A phenylalanine, the second of an adjacent pair in a loop rich in aromatic residues, marked one side of the binding site on a NUDIX domain-containing protein from Alphaproteobacteria. The designed partner was a 79-residue minibinder. All structures and binding effects described here were predicted by computer, and none was measured in a laboratory.

Target sequence: MSERAMFKGVINLIIKQDDRVLLFFRNDGFFNYDGGWWVLPAGHIEQGETARDAAIREAKEELDIDIAPDDIKCVHVISNLASRTESFDFFFEVSKYTGTIRNCEGDKCADMQYFTLDEVAKLKNVVSTTRISLAGLARGEIYSECKSYRSASKEQK

Starting binder: MPKYYIEIENEDGIPVTVEFISSLKEAIKKGRKIAKELKEKGEYDEDDEDYDEEYYDPETDVTSFGKYPPIVRVVKLKE

Structure prediction before any mutation:
Amino acid sequence: MSERAMFKGVINLIIKQDDRVLLFFRNDGFFNYDGGWWVLPAGHIEQGETARDAAIREAKEELDIDIAPDDIKCVHVISNLASRTESFDFFFEVSKYTGTIRNCEGDKCADMQYFTLDEVAKLKNVVSTTRISLAGLARGEIYSECKSYRSASKEQK
Amino acid sequence: MPKYYIEIENEDGIPVTVEFISSLKEAIKKGRKIAKELKEKGEYDEDDEDYDEEYYDPETDVTSFGKYPPIVRVVKLKE
């Protein structure tokens, strides 16, 4: 009898200005190919939270904005087996907020910029789940899958 | 119209898309070059015979360069 699968919950924030989506440029990894990578603002779901609760909390922590529950909506989900710890990644679109967006993760995030979905589709150095979710959203899709590419020969033997 | 992308799995196990390429042949060539460049930066133990090994997995249709992060992969874009 196999054990039940365990997944972490991840939320991502889609915050638009006109037809452009906010991305962070992170450069806090041990190694990066080209100075850093673009990603949606994101965070983990903590014990006792719904995904929406986590999205609202992360918006305050990372961007210093306040979002009412009715002003944020899950628009995409990824069943993600590609990251080292497998997850369900939830993508929440923010329709309204109060406050002024600030980078509250200064030592991990070197820049923030807005991109159109077409620009993201051609963007280099972007986290794969960010690219996949936004491409899927542009096609009217609500669900995507990221499979593991770790072969048996790449696993510890 | 690209049909492939190249991703690097970074030290934290996070896949990052770094390149879009139209043909498989060019994608493999570029992926190999990127893997070599990462090796030249001293990010790997040069004595580890698996650190830059090219491997194709028929179950996923993915070609990989390296066994430990950062791992470079050539992946077919859907559609």

That phenylalanine was the target's Phe31, which lay near Phe30 and Tyr33 and met the binder's Leu38, Glu43 and Pro70. Beside this patch, the binder's second strand ran along target residues 125 to 128, joined to them by backbone hydrogen bonds. Other binder strands reached the target's tail around Tyr149. At each step, a script made substitutions in the template, meaning the best design so far, and the variant was compared with it.

The first step, P15Q/T17H/E43L, was far inferior to the starting design by the score. In the binder's second strand, Pro15 had rested against the target's Ala82 and made backbone hydrogen bonds with Ser128. Its neighbour Thr17 had paired with the backbone of target Asn125 and Val126 while hydrogen bonding to Ser128 and Arg131, and the binder's loop residue Glu43 had touched target Phe31. The variant could not be placed reliably. Larger side chains may have crowded the paired strands, but three simultaneous changes left the cause open.

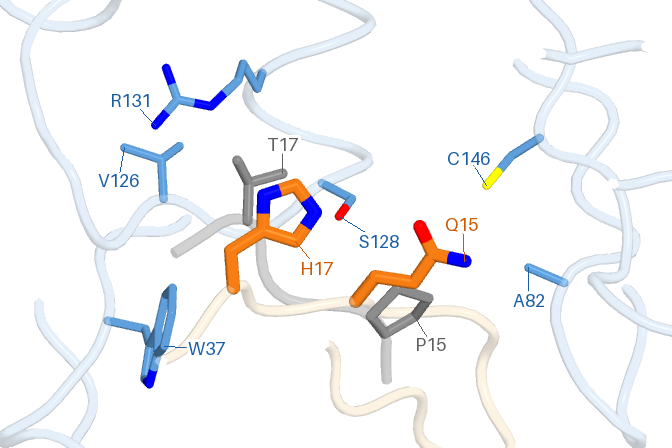
T17H and P15Q near target Trp37, Ala82, Val126, Ser128 and Arg131, with old side chains in gray, new ones in orange and target residues in blue. Throughout, dashed lines are the polar contacts of just the one model drawn; some don't hold up in repeat predictions, and the text doesn't count them.

P15Y alone made the binder much less likely to bind, by the model. Where proline had fitted against the target's Ala82 and Ser128, tyrosine gave no dependable complex. Proline is compact and restricts its own backbone, so it plausibly held the start of the strand in shape for pairing, in a space poorly suited to a longer side chain.

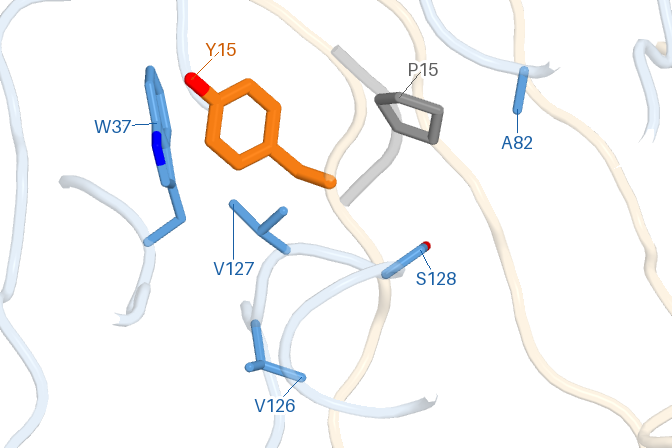
P15Y laid onto the template's pose, with target Trp37, Ala82, Val126, Val127 and Ser128.

Next came E43Y/E53N/K78P, which was superior by the score and became the template. Glu43 had met only Phe31 of the target, whereas Tyr43 lay against both Phe30 and Phe31 and hydrogen bonded to Asn32. An aromatic ring is a natural partner for exposed phenylalanines, and its hydroxyl can still reach polar groups. Binder loop positions 53 and 78 had no lasting target contact before or after. Elsewhere, the binder's Gly13, Pro15 and Thr17 gained contacts with the target's Arg84, Ser83 and Ser128, respectively. Tyr43 offered the most visible explanation, although this step could not separate it from its companions.

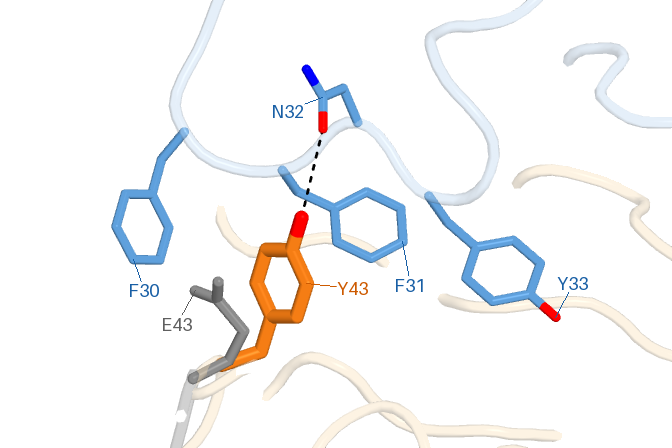
E43Y beside target Phe30, Phe31, Asn32 and Tyr33.

With L77Y, the model judged binding less likely. Leu77, near the binder's C-terminus, had only grazed the target's Arg131, and tyrosine found no steady partner. The binder also lost contacts from Glu11 to target Arg84, Pro15 to Ser83 and Thr17 to the backbone of Ser128. The added bulk may have nudged the binder slightly, though the local contacts did not show how.

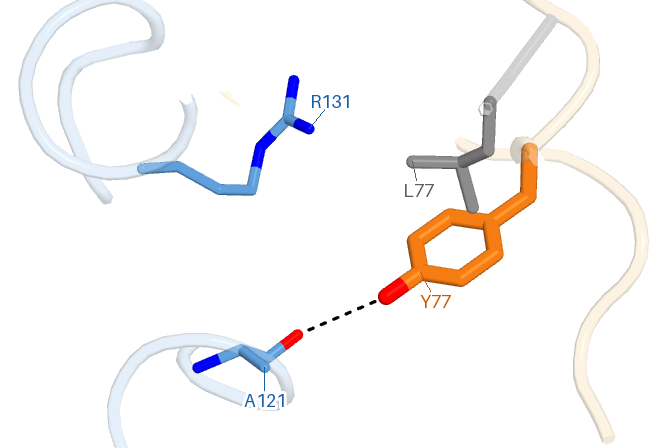
L77Y with target Ala121 and Arg131.

E7L/E19Y/D45P proved far inferior by the score. Glu7, in the binder's first strand, had hydrogen bonded to the target's Ser128, and Glu19, in the second, had formed a salt bridge with the target's Lys124. The binder's loop residue Asp45 had no regular partner. Leucine cannot make a side-chain hydrogen bond and tyrosine lacks the negative charge, so either loss might explain why the model found no convincing arrangement. The new proline could also have altered its loop.

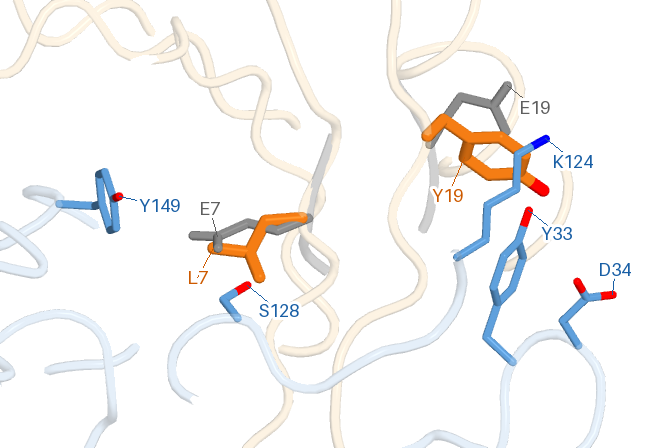
E7L and E19Y superimposed on the template's pose, with target Tyr33, Asp34, Lys124, Ser128 and Tyr149.

The single substitution T17A sharply lowered the modelled likelihood of binding. The binder's Thr17 had combined backbone pairing to target Asn125 and Val126 with hydrogen bonds to Ser128 and Arg131, and with alanine the binder had no well-defined position. Alanine keeps the backbone groups but lacks both the hydroxyl and the branching that favors strands. The result suggested that the threonine side chain itself helped secure this pairing.

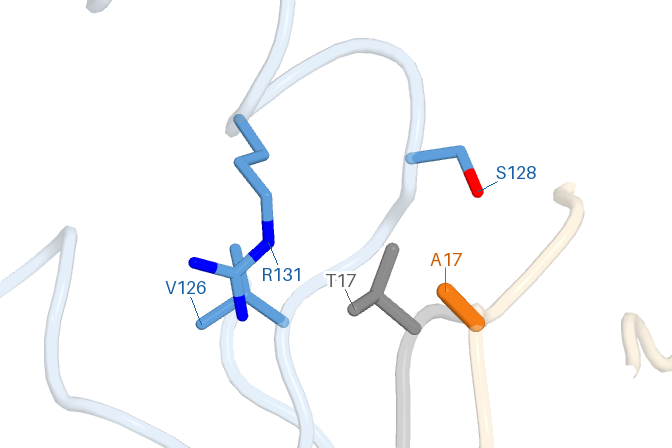
T17A next to target Val126, Ser128 and Arg131.

By the score, I8W was also greatly inferior to the template. Ile8, in the binder's first strand, had nestled against the target's Phe31 and Tyr33, and the tryptophan variant yielded no trustworthy complex. A large ring can look attractive beside aromatic residues, but this space was probably already well filled by isoleucine.

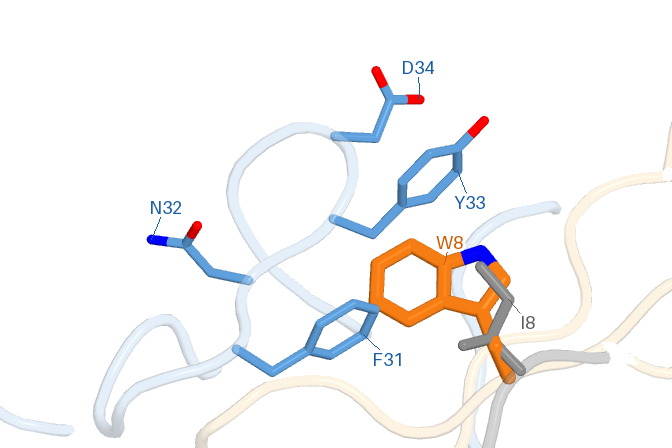
I8W laid onto the template's pose, near target Phe31, Asn32, Tyr33 and Asp34.

E19K left the binder far less likely to bind, by the model. It replaced the acidic partner of the target's Lys124 with another positive charge, and no reliable binding mode emerged. Turning attraction into repulsion was the simplest reading.

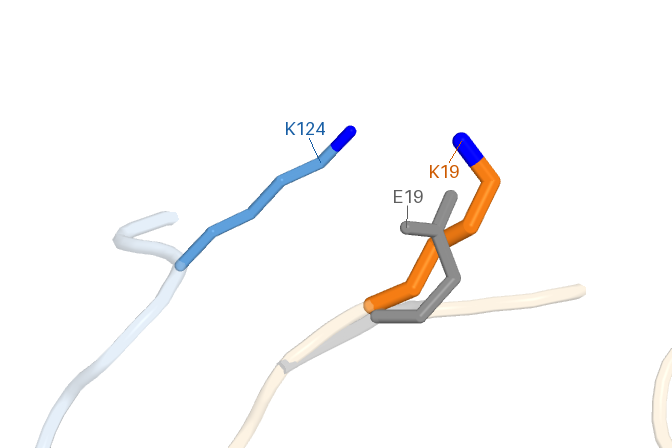
E19K overlaid on the template's pose, with target Lys124.

The combination D57Y/V62L/V75W was inferior by the score. These positions lay in the binder's third, fourth and fifth strands, facing the target's tail. Asp57 had leaned on target Arg150, while Tyr57 only skimmed Tyr149 and Ser151. Leu62 kept valine's contact with target Tyr149, and Trp75 traded a faint touch on that residue for one on Lys147. The binder shifted, losing contacts from its Glu11 to target Arg84, Pro15 to Ala82 and Glu37 to Tyr33. Together, the larger side chains seemed to displace the binder without adding useful packing.

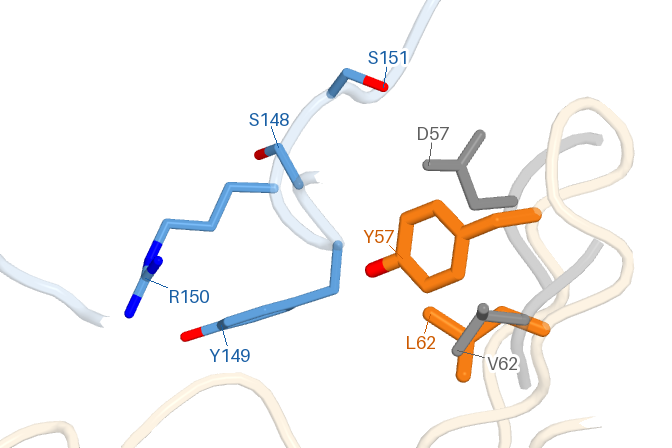
D57Y and V62L opposite target Ser148, Tyr149, Arg150 and Ser151.

For D12R, the predicted chance of binding fell steeply. Asp12, in the loop between the binder's first two strands, had made only slight contact with the target's Arg84, yet the variant could not be positioned with confidence. So faint a contact did not readily explain the size of the loss. Charge acts at a distance, however, and one arginine may have repelled the other.

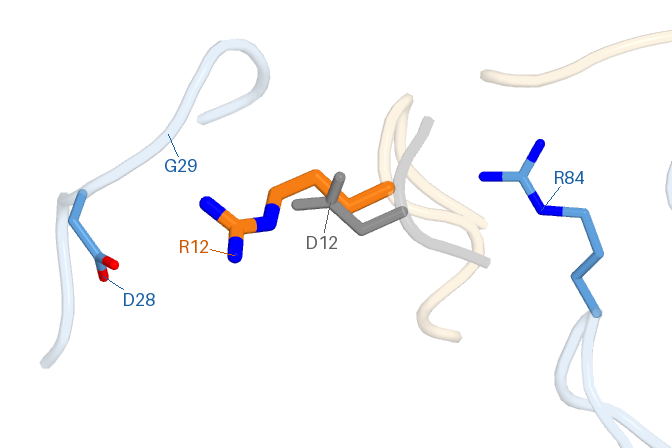
D12R placed on the template's pose, with target Asp28, Gly29 and Arg84.

E19D was far superior by the score and was carried forward in the new template. Aspartate retained the salt bridge to the target's Lys124 with a side chain one carbon shorter. The binder's Glu9 gained contact with target Ser83, and Val62 with Ser148, while Glu11 and Gly13 lost their hydrogen bonds to Arg84 and Pro15 left Ser83. The shorter acid may have held the charge pair with less freedom or let the binder settle differently, but these exchanges did not clearly account for so large a gain.

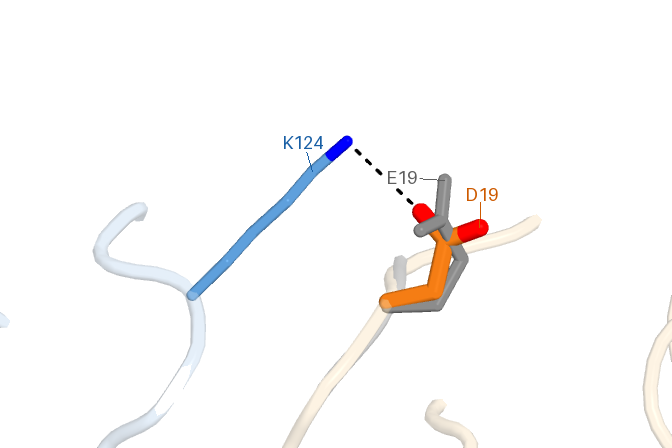
E19D facing target Lys124.

The model rated E7A much less likely to bind than this template. The binder's Glu7 had hydrogen bonded to both Ser128 and Ser148 of the target, whereas alanine merely brushed Tyr149. New polar contacts appeared, including a salt bridge from binder Glu9 to target Arg150, but packing was lost from binder Tyr5 to target Arg131, Glu9 to Ser83 and Ile14 to Val127. The glutamate appeared to tie two parts of the site together, a role the new contacts did not replace.

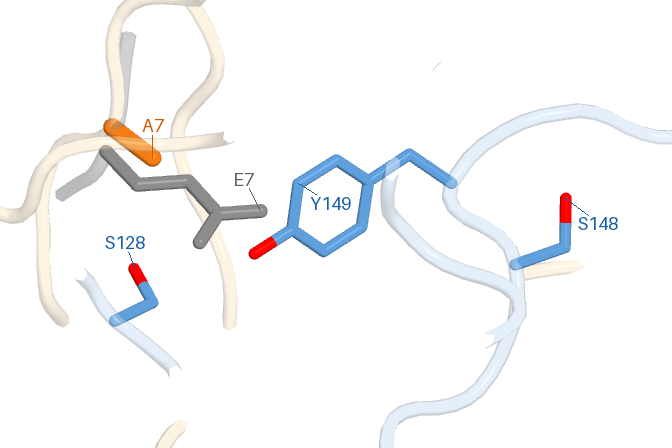
E7A with target Ser128, Ser148 and Tyr149.

Y5Q/N10L/V75S came out far inferior by the score. In the binder's first strand, Tyr5 had lain against the target's Arg131 and Asn10 against Phe31, while Val75, in the fifth strand, had scarcely reached target Ser148. No credible complex was predicted for the variant. Losing the ring beside the arginine or changing the shape beside the phenylalanine could have mattered, but neither was tested alone.

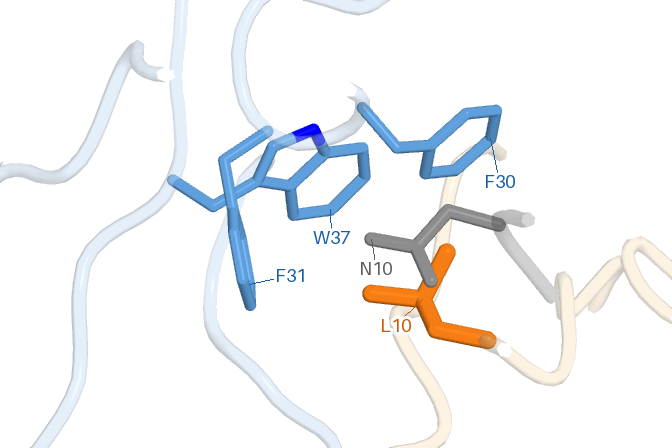
N10L near target Phe30, Phe31 and Trp37.

I8S/V18A/F20I likewise made binding far less likely, by the model. The binder's Ile8 had covered target Phe31 and Tyr33, Val18 had met Tyr33, and Phe20 had rested on Lys122, Lys124 and Arg131. All three strand residues became smaller, and the binder's placement became uncertain. Their combined nonpolar surface probably supported the interface, and perhaps the binder's own fold.

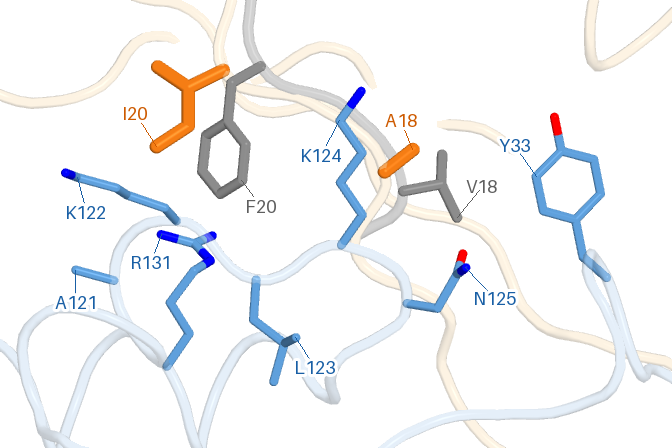
F20I and V18A laid onto the template's pose, with target Tyr33, Ala121 through Asn125, and Arg131.

Y43L gave a design that was inferior by the score. In this template, the binder's Tyr43 spanned the target's Phe30 and Phe31, while leucine reached only Phe31, as the original glutamate had. Hydrophobic character alone therefore seemed insufficient, and the reach of the ring offered a likely advantage.

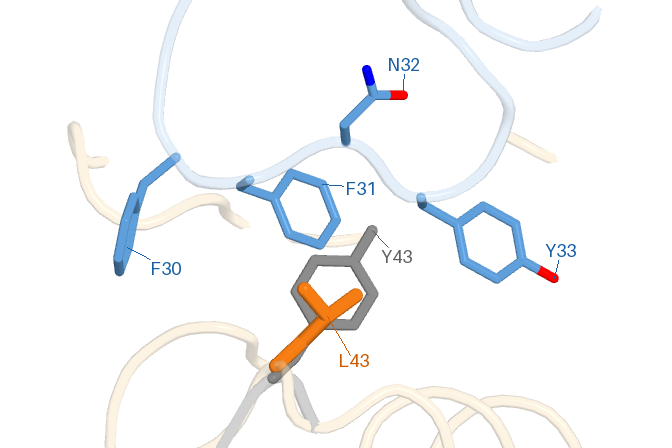
Y43L beside target Phe30, Phe31, Asn32 and Tyr33.

P15Q, now on its own, was much less likely to bind in the model's estimate. The binder's proline had sat against target Ala82 and Ser128, with backbone hydrogen bonds to the latter, and glutamine left the complex unresolved. Both an aromatic and a flexible polar replacement had now fared badly, consistent with a need for proline's compact, rigid shape.

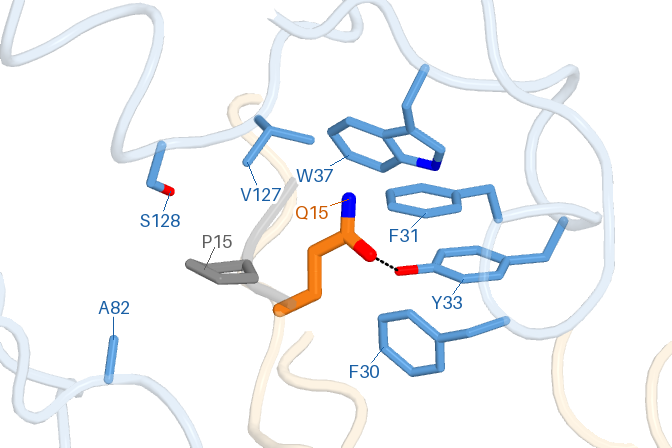
P15Q among target Phe30, Phe31, Tyr33, Trp37, Ala82, Val127 and Ser128.

E7Q/E11A/D19A was inferior by a wide margin in the score. The binder's Glu7 had bonded to target Ser128 and Ser148, its loop residue Glu11 had packed against Phe30 and bonded to that residue's backbone, and Asp19 had paired with Lys124. With all three negative charges gone, the model found no secure placement. Glutamine can still form hydrogen bonds, but the accompanying changes hid whether it could stand in for Glu7.

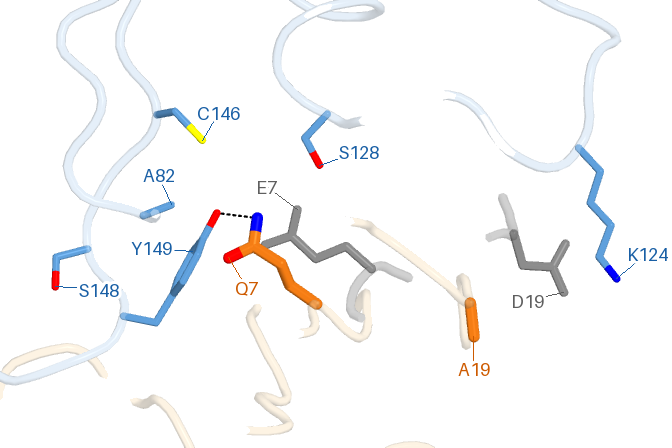
E7Q and D19A with target Ala82, Lys124, Ser128, Cys146, Ser148 and Tyr149.

The best design overall thus carried E19D/E43Y/E53N/K78P. It was far superior to the start by the score, and its interface was predicted with confidence.

Final binder: MPKYYIEIENEDGIPVTVDFISSLKEAIKKGRKIAKELKEKGYYDEDDEDYDNEYYDPETDVTSFGKYPPIVRVVKLPE

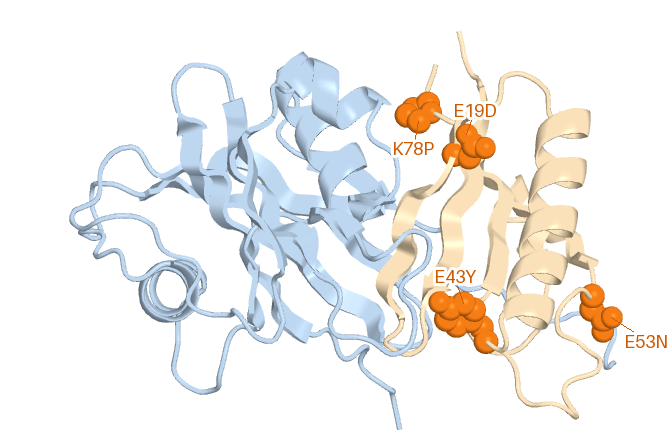
The final complex, with the target in pale blue, the binder in pale orange and side chains that differ from the start as orange spheres.

The predictions favored a binder that paired a strand with target residues 125 to 128, using a compact proline at position 15 and a branched, hydroxyl-bearing threonine at 17. They favored a short acid at binder position 19 for the target's Lys124, and glutamate at 7 for Ser128 and Ser148. At the target's aromatic loop, the preferred residues were a moderately sized isoleucine at binder position 8 and a tyrosine at 43 that spanned Phe30 and Phe31. The binder's Tyr5, Val18 and Phe20 supplied further packing, though they were only changed in groups. The changes to avoid, by the model, were positive charge at binder positions 12 and 19, large rings at 8, 15 and 77, trimming 7 or 17 to alanine, and enlarging several side chains at once opposite the target's tail.